User: The surface I want to understand mixes aromatic, greasy and charged groups: R36 and Y68 on strands, D70 and W71 on a helix, and I83, S84, Y86 and M88 on loops. It belongs to the cyclophilin-like domain-containing protein from Secundilactobacillus collinoides, and a 69-residue minibinder covers it.
Target sequence: MRVKTELQTFDIKLIDNAVTAALQHQFPLDLTITARAGVEFYGKLSDALATTDATATSQIKSGALYYYPDWQALSFQLKDLDISPYTMIYLGELPVQLVTLLQETNRQDFIVNLS
Starting binder sequence: MSLAAKIVEKLKEKFGIEATEKEVRHLIFAAKIGDEDLKIPIAYQGKEIELPAMTEEQAEEFLKLLEEQ

The two are predicted to dock like this:
Amino acid sequence: MRVKTELQTFDIKLIDNAVTAALQHQFPLDLTITARAGVEFYGKLSDALATTDATATSQIKSGALYYYPDWQALSFQLKDLDISPYTMIYLGELPVQLVTLLQETNRQDFIVNLS
Amino acid sequence: MSLAAKIVEKLKEKFGIEATEKEVRHLIFAAKIGDEDLKIPIAYQGKEIELPAMTEEQAEEFLKLLEEQ
């Protein structure tokens, strides 16, 4: 998956499952991602992703991309968290340069293009 | 029935407010991860009302107040 910001383009290697396949069917996609609580940037999708055969986890890892079904959102995670009893679906690892950008920015919102 | 589902049911019964269980779960989730200022707009008959982020304890108290209406 390519993530394009105003300044840079990043590549995210998605794992191969039904959720990542459904996400790619929505491409090209413009998404506003919003900073939340110093732990993530998240962006709500217009359409839900099918979550069939997806493994959910409450153990969130910094530097990873997740899908949060309850809010229909992609989550760019910046901190290790235990979110029990809530769960998210792991989608892949974020490149270090993207994690650094999101951690160091003063911006509350980014528009990203996903393709 | 979940705490979020009970709140949704009482909001509709007492006030005619159409919140979803996912929206109420998200408000409780937000408080859990430290986003205590989150508010979600809920459509209500031609206008919007806002529900605030609430902890599980605050949600339980809110449900009790709704039940007393």
How does the binder sit there, and how far can I trust what you tell me?

Model: Every structure and binding effect we discuss is a computational prediction; nothing here has been measured in a laboratory. In the model, the binder's second helix does most of the work. Its F29 lies among the target's Y68, I83, Y86 and M88, R25 forms a salt bridge with D70, and H26 hydrogen-bonds to R36 while resting on W71. K32 reaches the loop at I83, S84 and Y86. Beyond the helix, binder D35 meets R36 and I40 meets W71.

User: Start with R25 on that helix. What happens with R to F at position 25?

Model: Computed binding goes down, so the starting design stays the best design so far. R25 holds the target's D70 through a salt bridge. With F25 the model no longer settles on a trustworthy arrangement, so there are no new contacts to interpret. A likely reason is charge: phenylalanine cannot pair with an acidic residue.

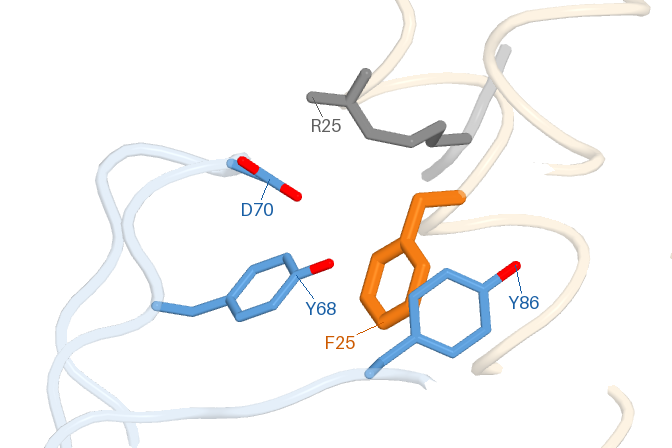
R to F at position 25, with the old side chain in gray, the new one in orange and the target's Y68, D70 and Y86 in blue. Throughout, dashed lines are the polar contacts of just the one model drawn; only those that persist from model to model count as bonds in the text.

User: Now the loop after the helix. What does L to F at position 38 do?

Model: This mutation is computed to be favorable, and it is carried forward as the best design so far. L38 only grazes the target's R36; F38 makes light contact with both R36 and W71. Elsewhere, the binder's H26 now also rests against Y68. The direct gain is small, but the larger aromatic side chain probably suits a spot beside a tryptophan.

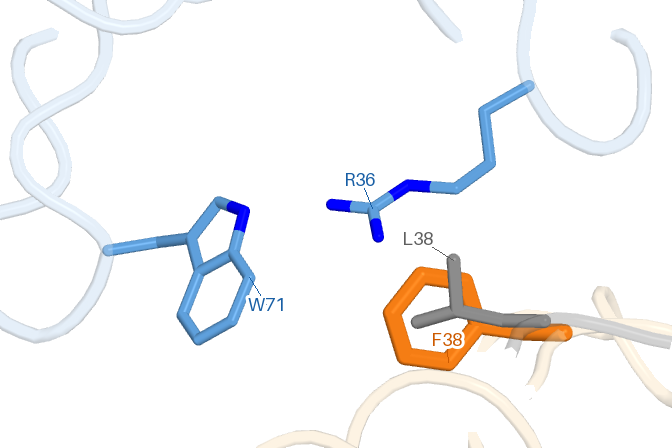
L to F at position 38, near the target's R36 and W71.

User: Nearby in the same loop, what about D to N at position 35?

Model: Computed binding goes down sharply, and the mutation is dropped. D35 sits against the target's R36, its opposite in charge. Asparagine is almost the same size but neutral, and with it the predicted complex loses its definition. That points to the negative charge, rather than the bulk, as what matters here.

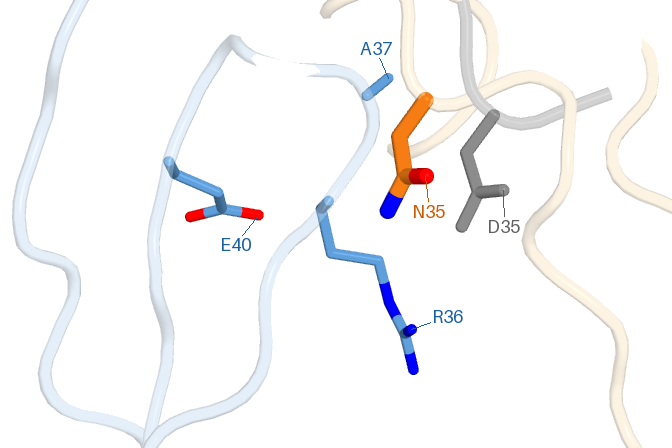
D to N at position 35, with the target's R36, A37 and E40.

User: Back near the end of the helix, how does I to V at position 33 fare?

Model: Computed binding goes up, and V33 joins the best design so far. I33 packs against R36 of the target; V33 keeps that contact and adds V39. The binder's F29 also picks up M88 in this model. Valine is slightly smaller yet still greasy, which seems to suit the space beside V39.

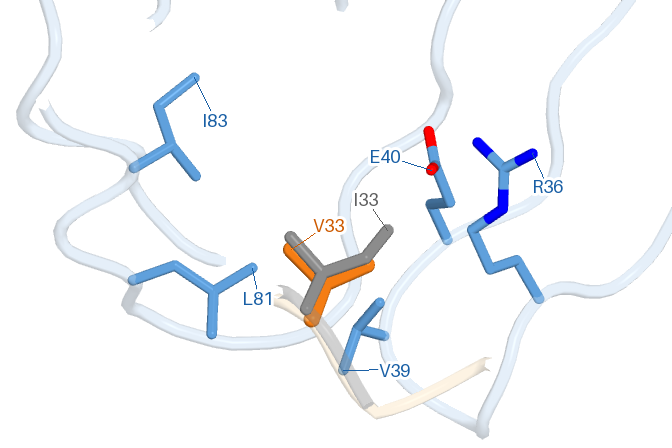
I to V at position 33, with the target's R36, V39, E40, L81 and I83.

User: Next, E to W at position 23, earlier on the same helix?

Model: That one is computed to be unfavorable, so E23 stays. E23 packs against the target's W71, whereas W23, despite its much larger ring system, makes only glancing contact with it. The extra size apparently finds no good place here.

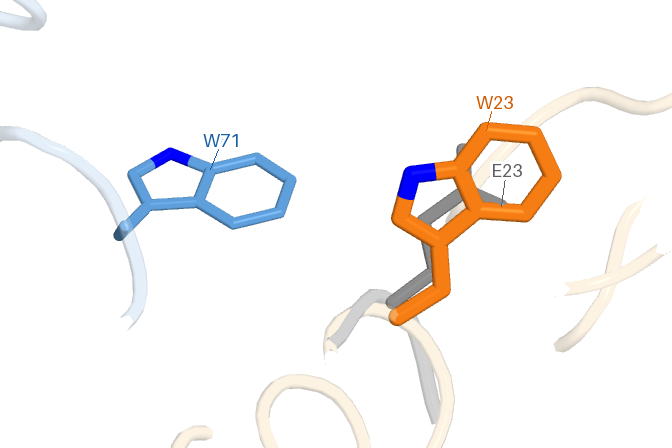
E to W at position 23, facing the target's W71.

User: F29 sits in the middle of the interface. What does Y to replace it, F to Y at position 29, do?

Model: Computed binding is essentially unchanged, so the mutation is not carried forward. F29 packs on the target's Y68, I83, Y86 and M88. Y29 keeps all four, adds R36, and its hydroxyl brings a hydrogen bond to E40. The binder's K22 also comes to rest on D70. Those additions look helpful, and the contacts don't explain why they bring no predicted gain in this version of the binder.

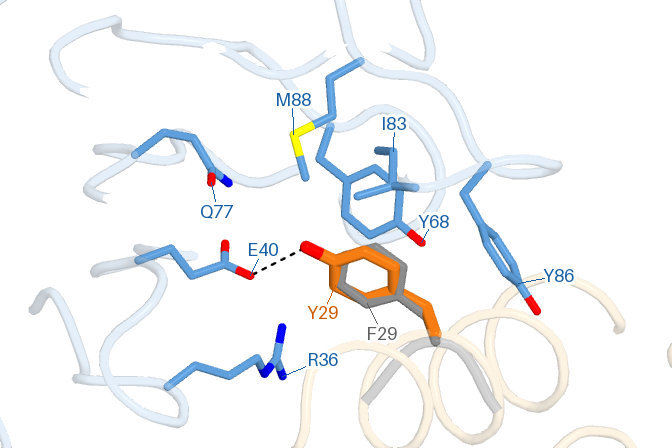
F to Y at position 29, with the target's R36, E40, Y68, Q77, I83, Y86 and M88.

User: A30 is right beside it. How about A to L at position 30?

Model: Computed binding falls steeply, and A30 is kept. The alanine has only slight contact with the target's R36. With L30, the model can't place the binder with any assurance. The probable issue is size: a small side chain fits here, and leucine may be too bulky.

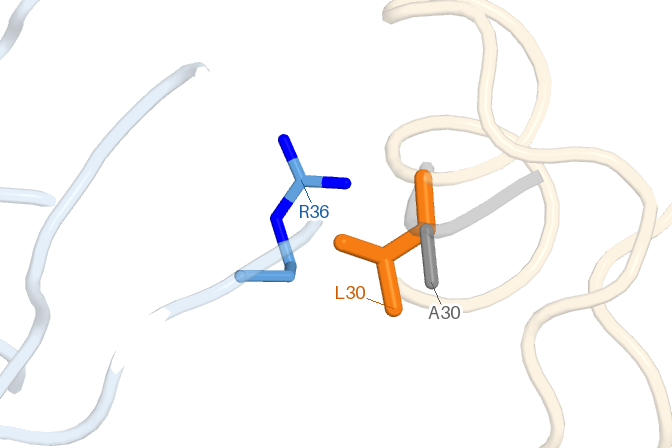
A to L at position 30, near the target's R36.

User: And a smaller side chain at the center, F to V at position 29?

Model: This is computed to be strongly unfavorable, so F29 remains. The phenylalanine touches Y68, I83, Y86 and M88 on the target, and once valine replaces it, no dependable binding arrangement emerges. Valine is smaller and has no aromatic ring, so it probably can't fill the same space.

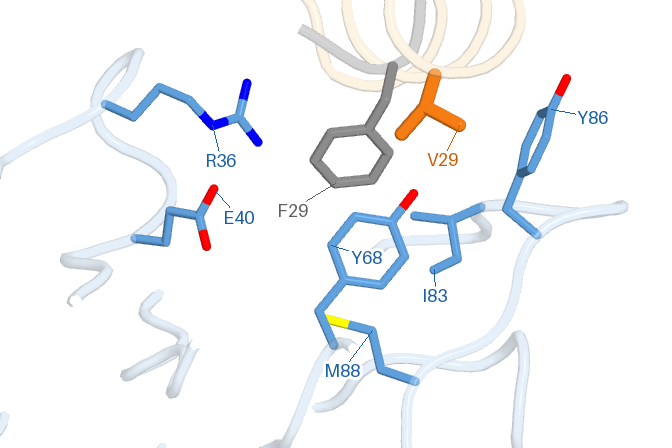
F to V at position 29, with the target's R36, E40, Y68, I83, Y86 and M88.

User: Moving to the binder's first strand, what comes of I to T at position 40?

Model: Computed binding goes down, and I40 stays in the best design so far. I40 packs on the target's W71, but T40 has no lasting contact with the target. Two other contacts vanish as well: H26 against Y68, and a hydrogen bond from R25's backbone to Y86. Threonine is smaller and more polar, which likely makes it a poorer partner for tryptophan.

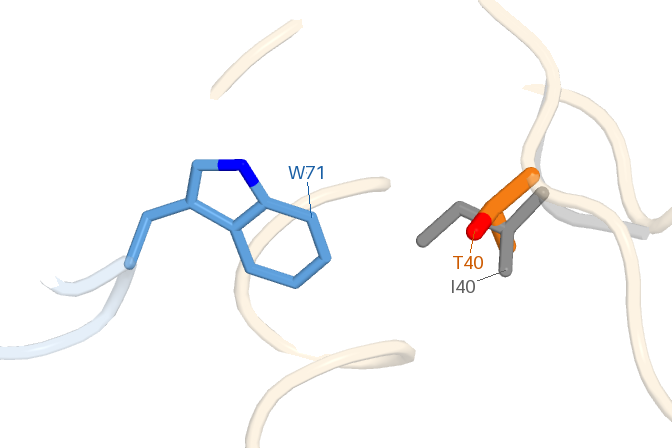
I to T at position 40, beside the target's W71.

User: Position 26 faces several target residues. What does H to K do there?

Model: The computed effect is a large loss, and H26 is retained. H26 hydrogen-bonds to R36 and packs on Y68 and W71. With K26, the predicted pose becomes unreliable. One plausible cause is that lysine brings a full positive charge close to the target's own positively charged R36.

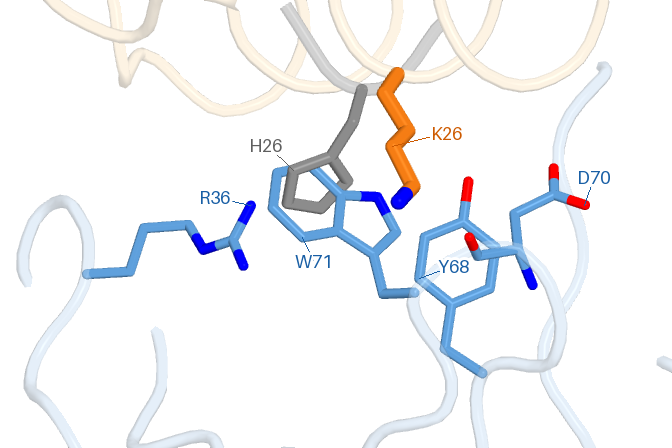
H to K at position 26, with the target's R36, Y68, D70 and W71.

User: Position 30 again, this time A to M. Is a flexible side chain any different?

Model: Computed binding again drops a long way, and the alanine stays. As with leucine, the model offers no arrangement it can stand behind, where A30 merely brushes R36. Methionine is more flexible than leucine but also much larger than alanine, so both results fit a position with little spare room.

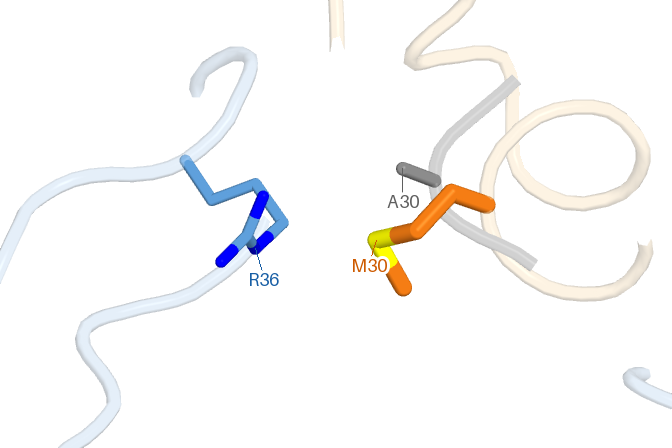
A to M at position 30, near the target's R36.

User: What about I to Y at position 28, also on the helix?

Model: Computed binding goes down, so this mutation is set aside. I28 touches the target's Y86 only lightly, and Y28 does no better. F29 gains contact with R36, while the hydrogen bond from R25's backbone to Y86 disappears. The larger aromatic side chain seems to add bulk without earning more contact of its own.

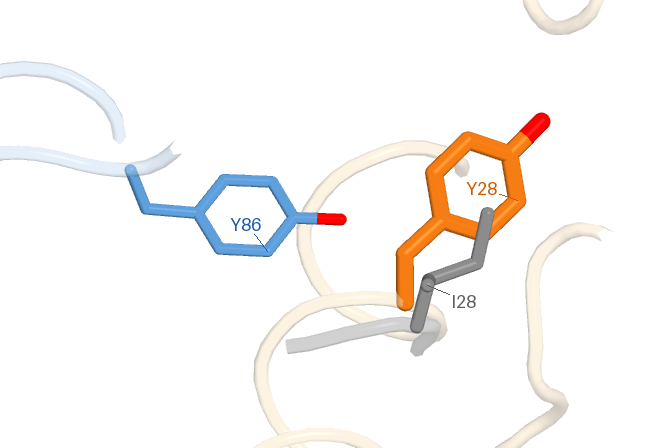
I to Y at position 28, near the target's Y86.

User: Return to position 26 with a greasy residue. What does H to V do?

Model: Computed binding goes up, and V26 enters the best design so far. The hydrogen bond to R36 is gone, yet V26 still packs on Y68 and W71 and adds D70. K22 now rests on D70 too, while E23 loses W71 and R25's backbone loses its hydrogen bond to Y86. A compact, nonpolar side chain probably suits the two aromatic residues, and the model can evidently do without the lost hydrogen bonds.

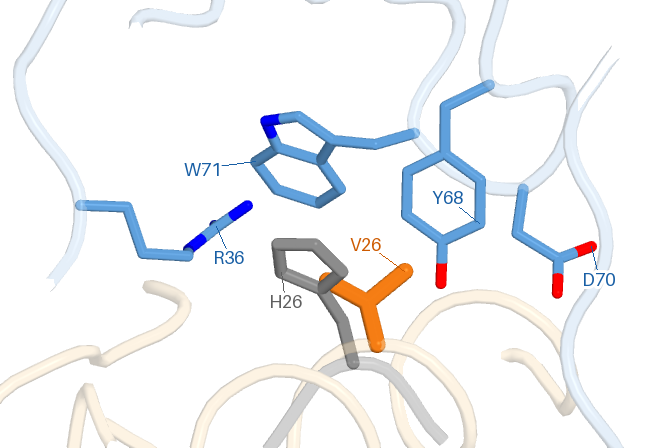
H to V at position 26, with the target's R36, Y68, D70 and W71.

User: With V26 in place, what does R to Y at position 25 do?

Model: It is computed to be very unfavorable, and R25 is kept. In this version R25 pairs with D70 and also packs on Y86. Y25 leaves the model without a credible pose. Like phenylalanine before it, tyrosine is aromatic but carries no positive charge to offer D70.

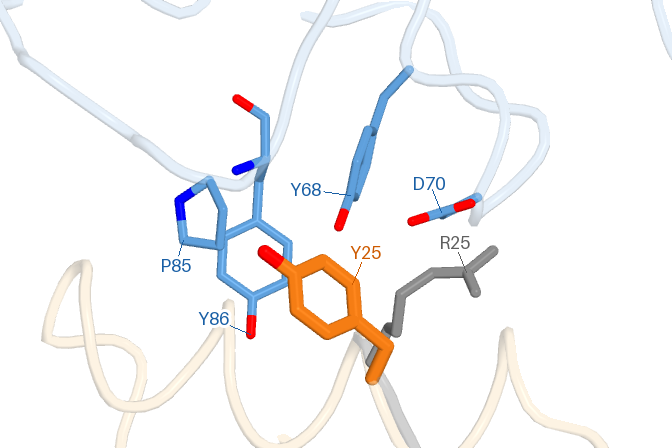
R to Y at position 25, with the variant laid onto the earlier design's pose and the target's Y68, D70, P85 and Y86 drawn.

User: K22 now touches D70 as well. What about K to V at position 22?

Model: Computed binding goes down, and K22 stays. V22 still packs on the target's D70, but it has no positive charge to complement that acidic residue, which may be part of the cost. Two neighbors also lose contacts: V26 no longer packs on Y68, nor V33 on V39.

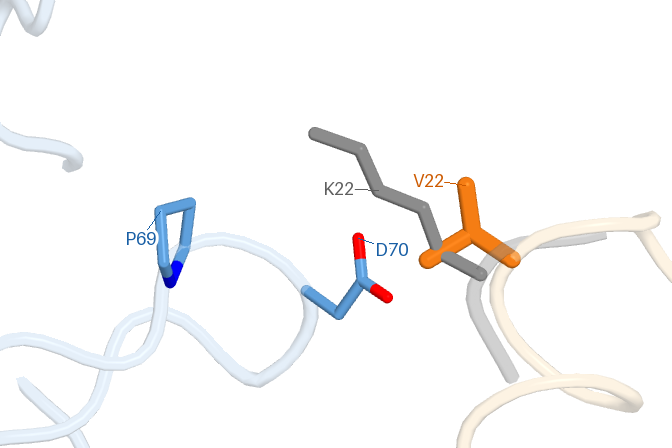
K to V at position 22, with the target's P69 and D70.

User: Suppose the charge at position 25 is reversed, R to E?

Model: Computed binding drops severely, so the arginine remains. E25 would face D70 with a matching negative charge, and the model instead shifts the binder into a different pose. There E25 forms a salt bridge with the target's K79 and packs on L81. That new pairing doesn't make up for what is lost.

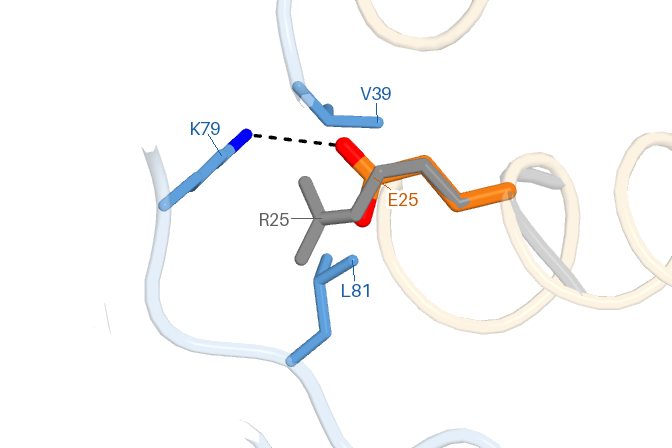
R to E at position 25, with the old binder laid onto the new pose and the target's V39, K79 and L81 drawn.

User: Position 29 has been tried with Y before, but the binder has changed since. What does F to Y at position 29 do now?

Model: This time computed binding goes up, and Y29 becomes part of the best design so far. F29 already packs on R36, Y68, I83, Y86 and M88; Y29 keeps all five and adds the hydrogen bond to E40. The only difference in the starting binder between the two attempts is V26 in place of H26, so the benefit appears to depend on that background. The contacts don't show how.

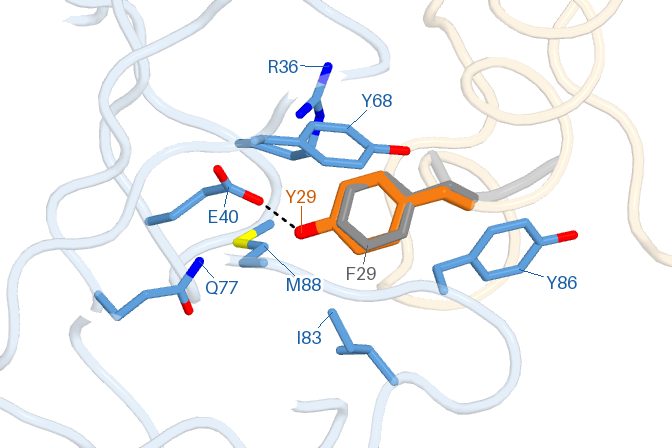
F to Y at position 29 in the V26 background, with the target's R36, E40, Y68, Q77, I83, Y86 and M88.

User: And F to A at position 38, in the loop?

Model: Computed binding falls by a large margin, and F38 is kept. F38 packs on the target's W71; A38 loses that residue and only skims R36. Alanine is probably too small to reach across to the tryptophan.

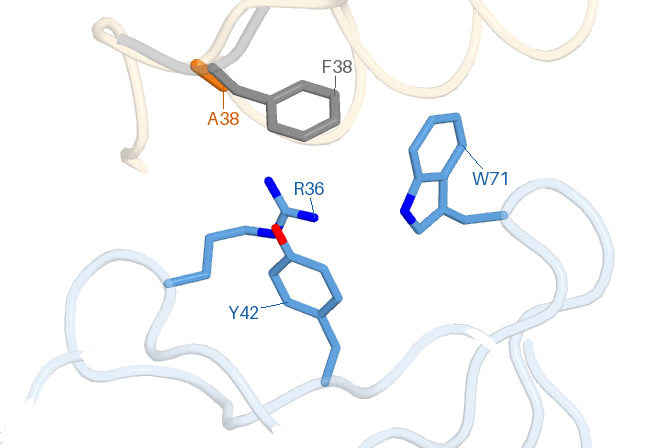
F to A at position 38, with the target's R36, Y42 and W71.

User: So which design comes out on top?

Model: The overall best carries four mutations: H to V at position 26, F to Y at 29, I to V at 33 and L to F at 38. Its computed binding is far better than the starting design's, and its predicted interface is confident.
Final binder sequence: MSLAAKIVEKLKEKFGIEATEKEVRVLIYAAKVGDEDFKIPIAYQGKEIELPAMTEEQAEEFLKLLEEQ

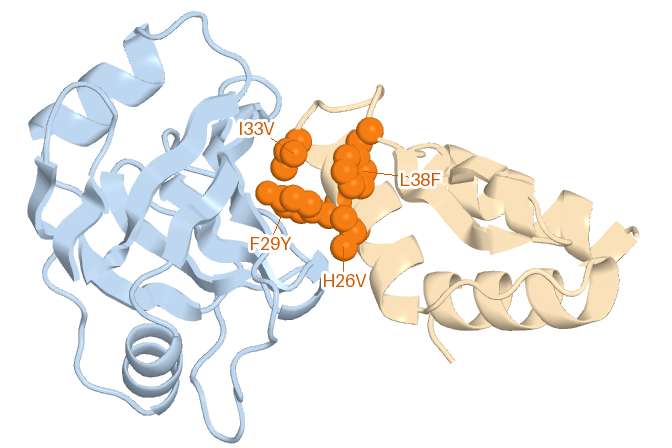
The whole final complex, with the target in pale blue, the binder in pale orange and the side chains that differ from the start as orange spheres.

User: What, then, does this target want from a binder?

Model: The predictions favor a large aromatic side chain at the center, position 29, among Y68, I83, Y86 and M88. Valine fails there in the model, and tyrosine improves on phenylalanine only once V26 is present. Around that center, charges should complement the target: arginine at 25 for D70, where F, Y and E all do worse, and aspartate at 35 for R36. Lysine at 22 is also preferred over valine beside D70.

W71 calls for nonpolar partners: phenylalanine at 38, ahead of leucine and far ahead of alanine, and isoleucine at 40 rather than threonine. Valine suits position 26, against Y68 and W71, and position 33, against R36 and V39.

What to avoid is bulk where the helix has little room, such as leucine or methionine at 30, and probably tyrosine at 28 or tryptophan at 23. The predictions also speak against lysine at 26, near R36, and against giving up the charges that meet D70 and R36. Whether any of these designs binds in reality remains unknown.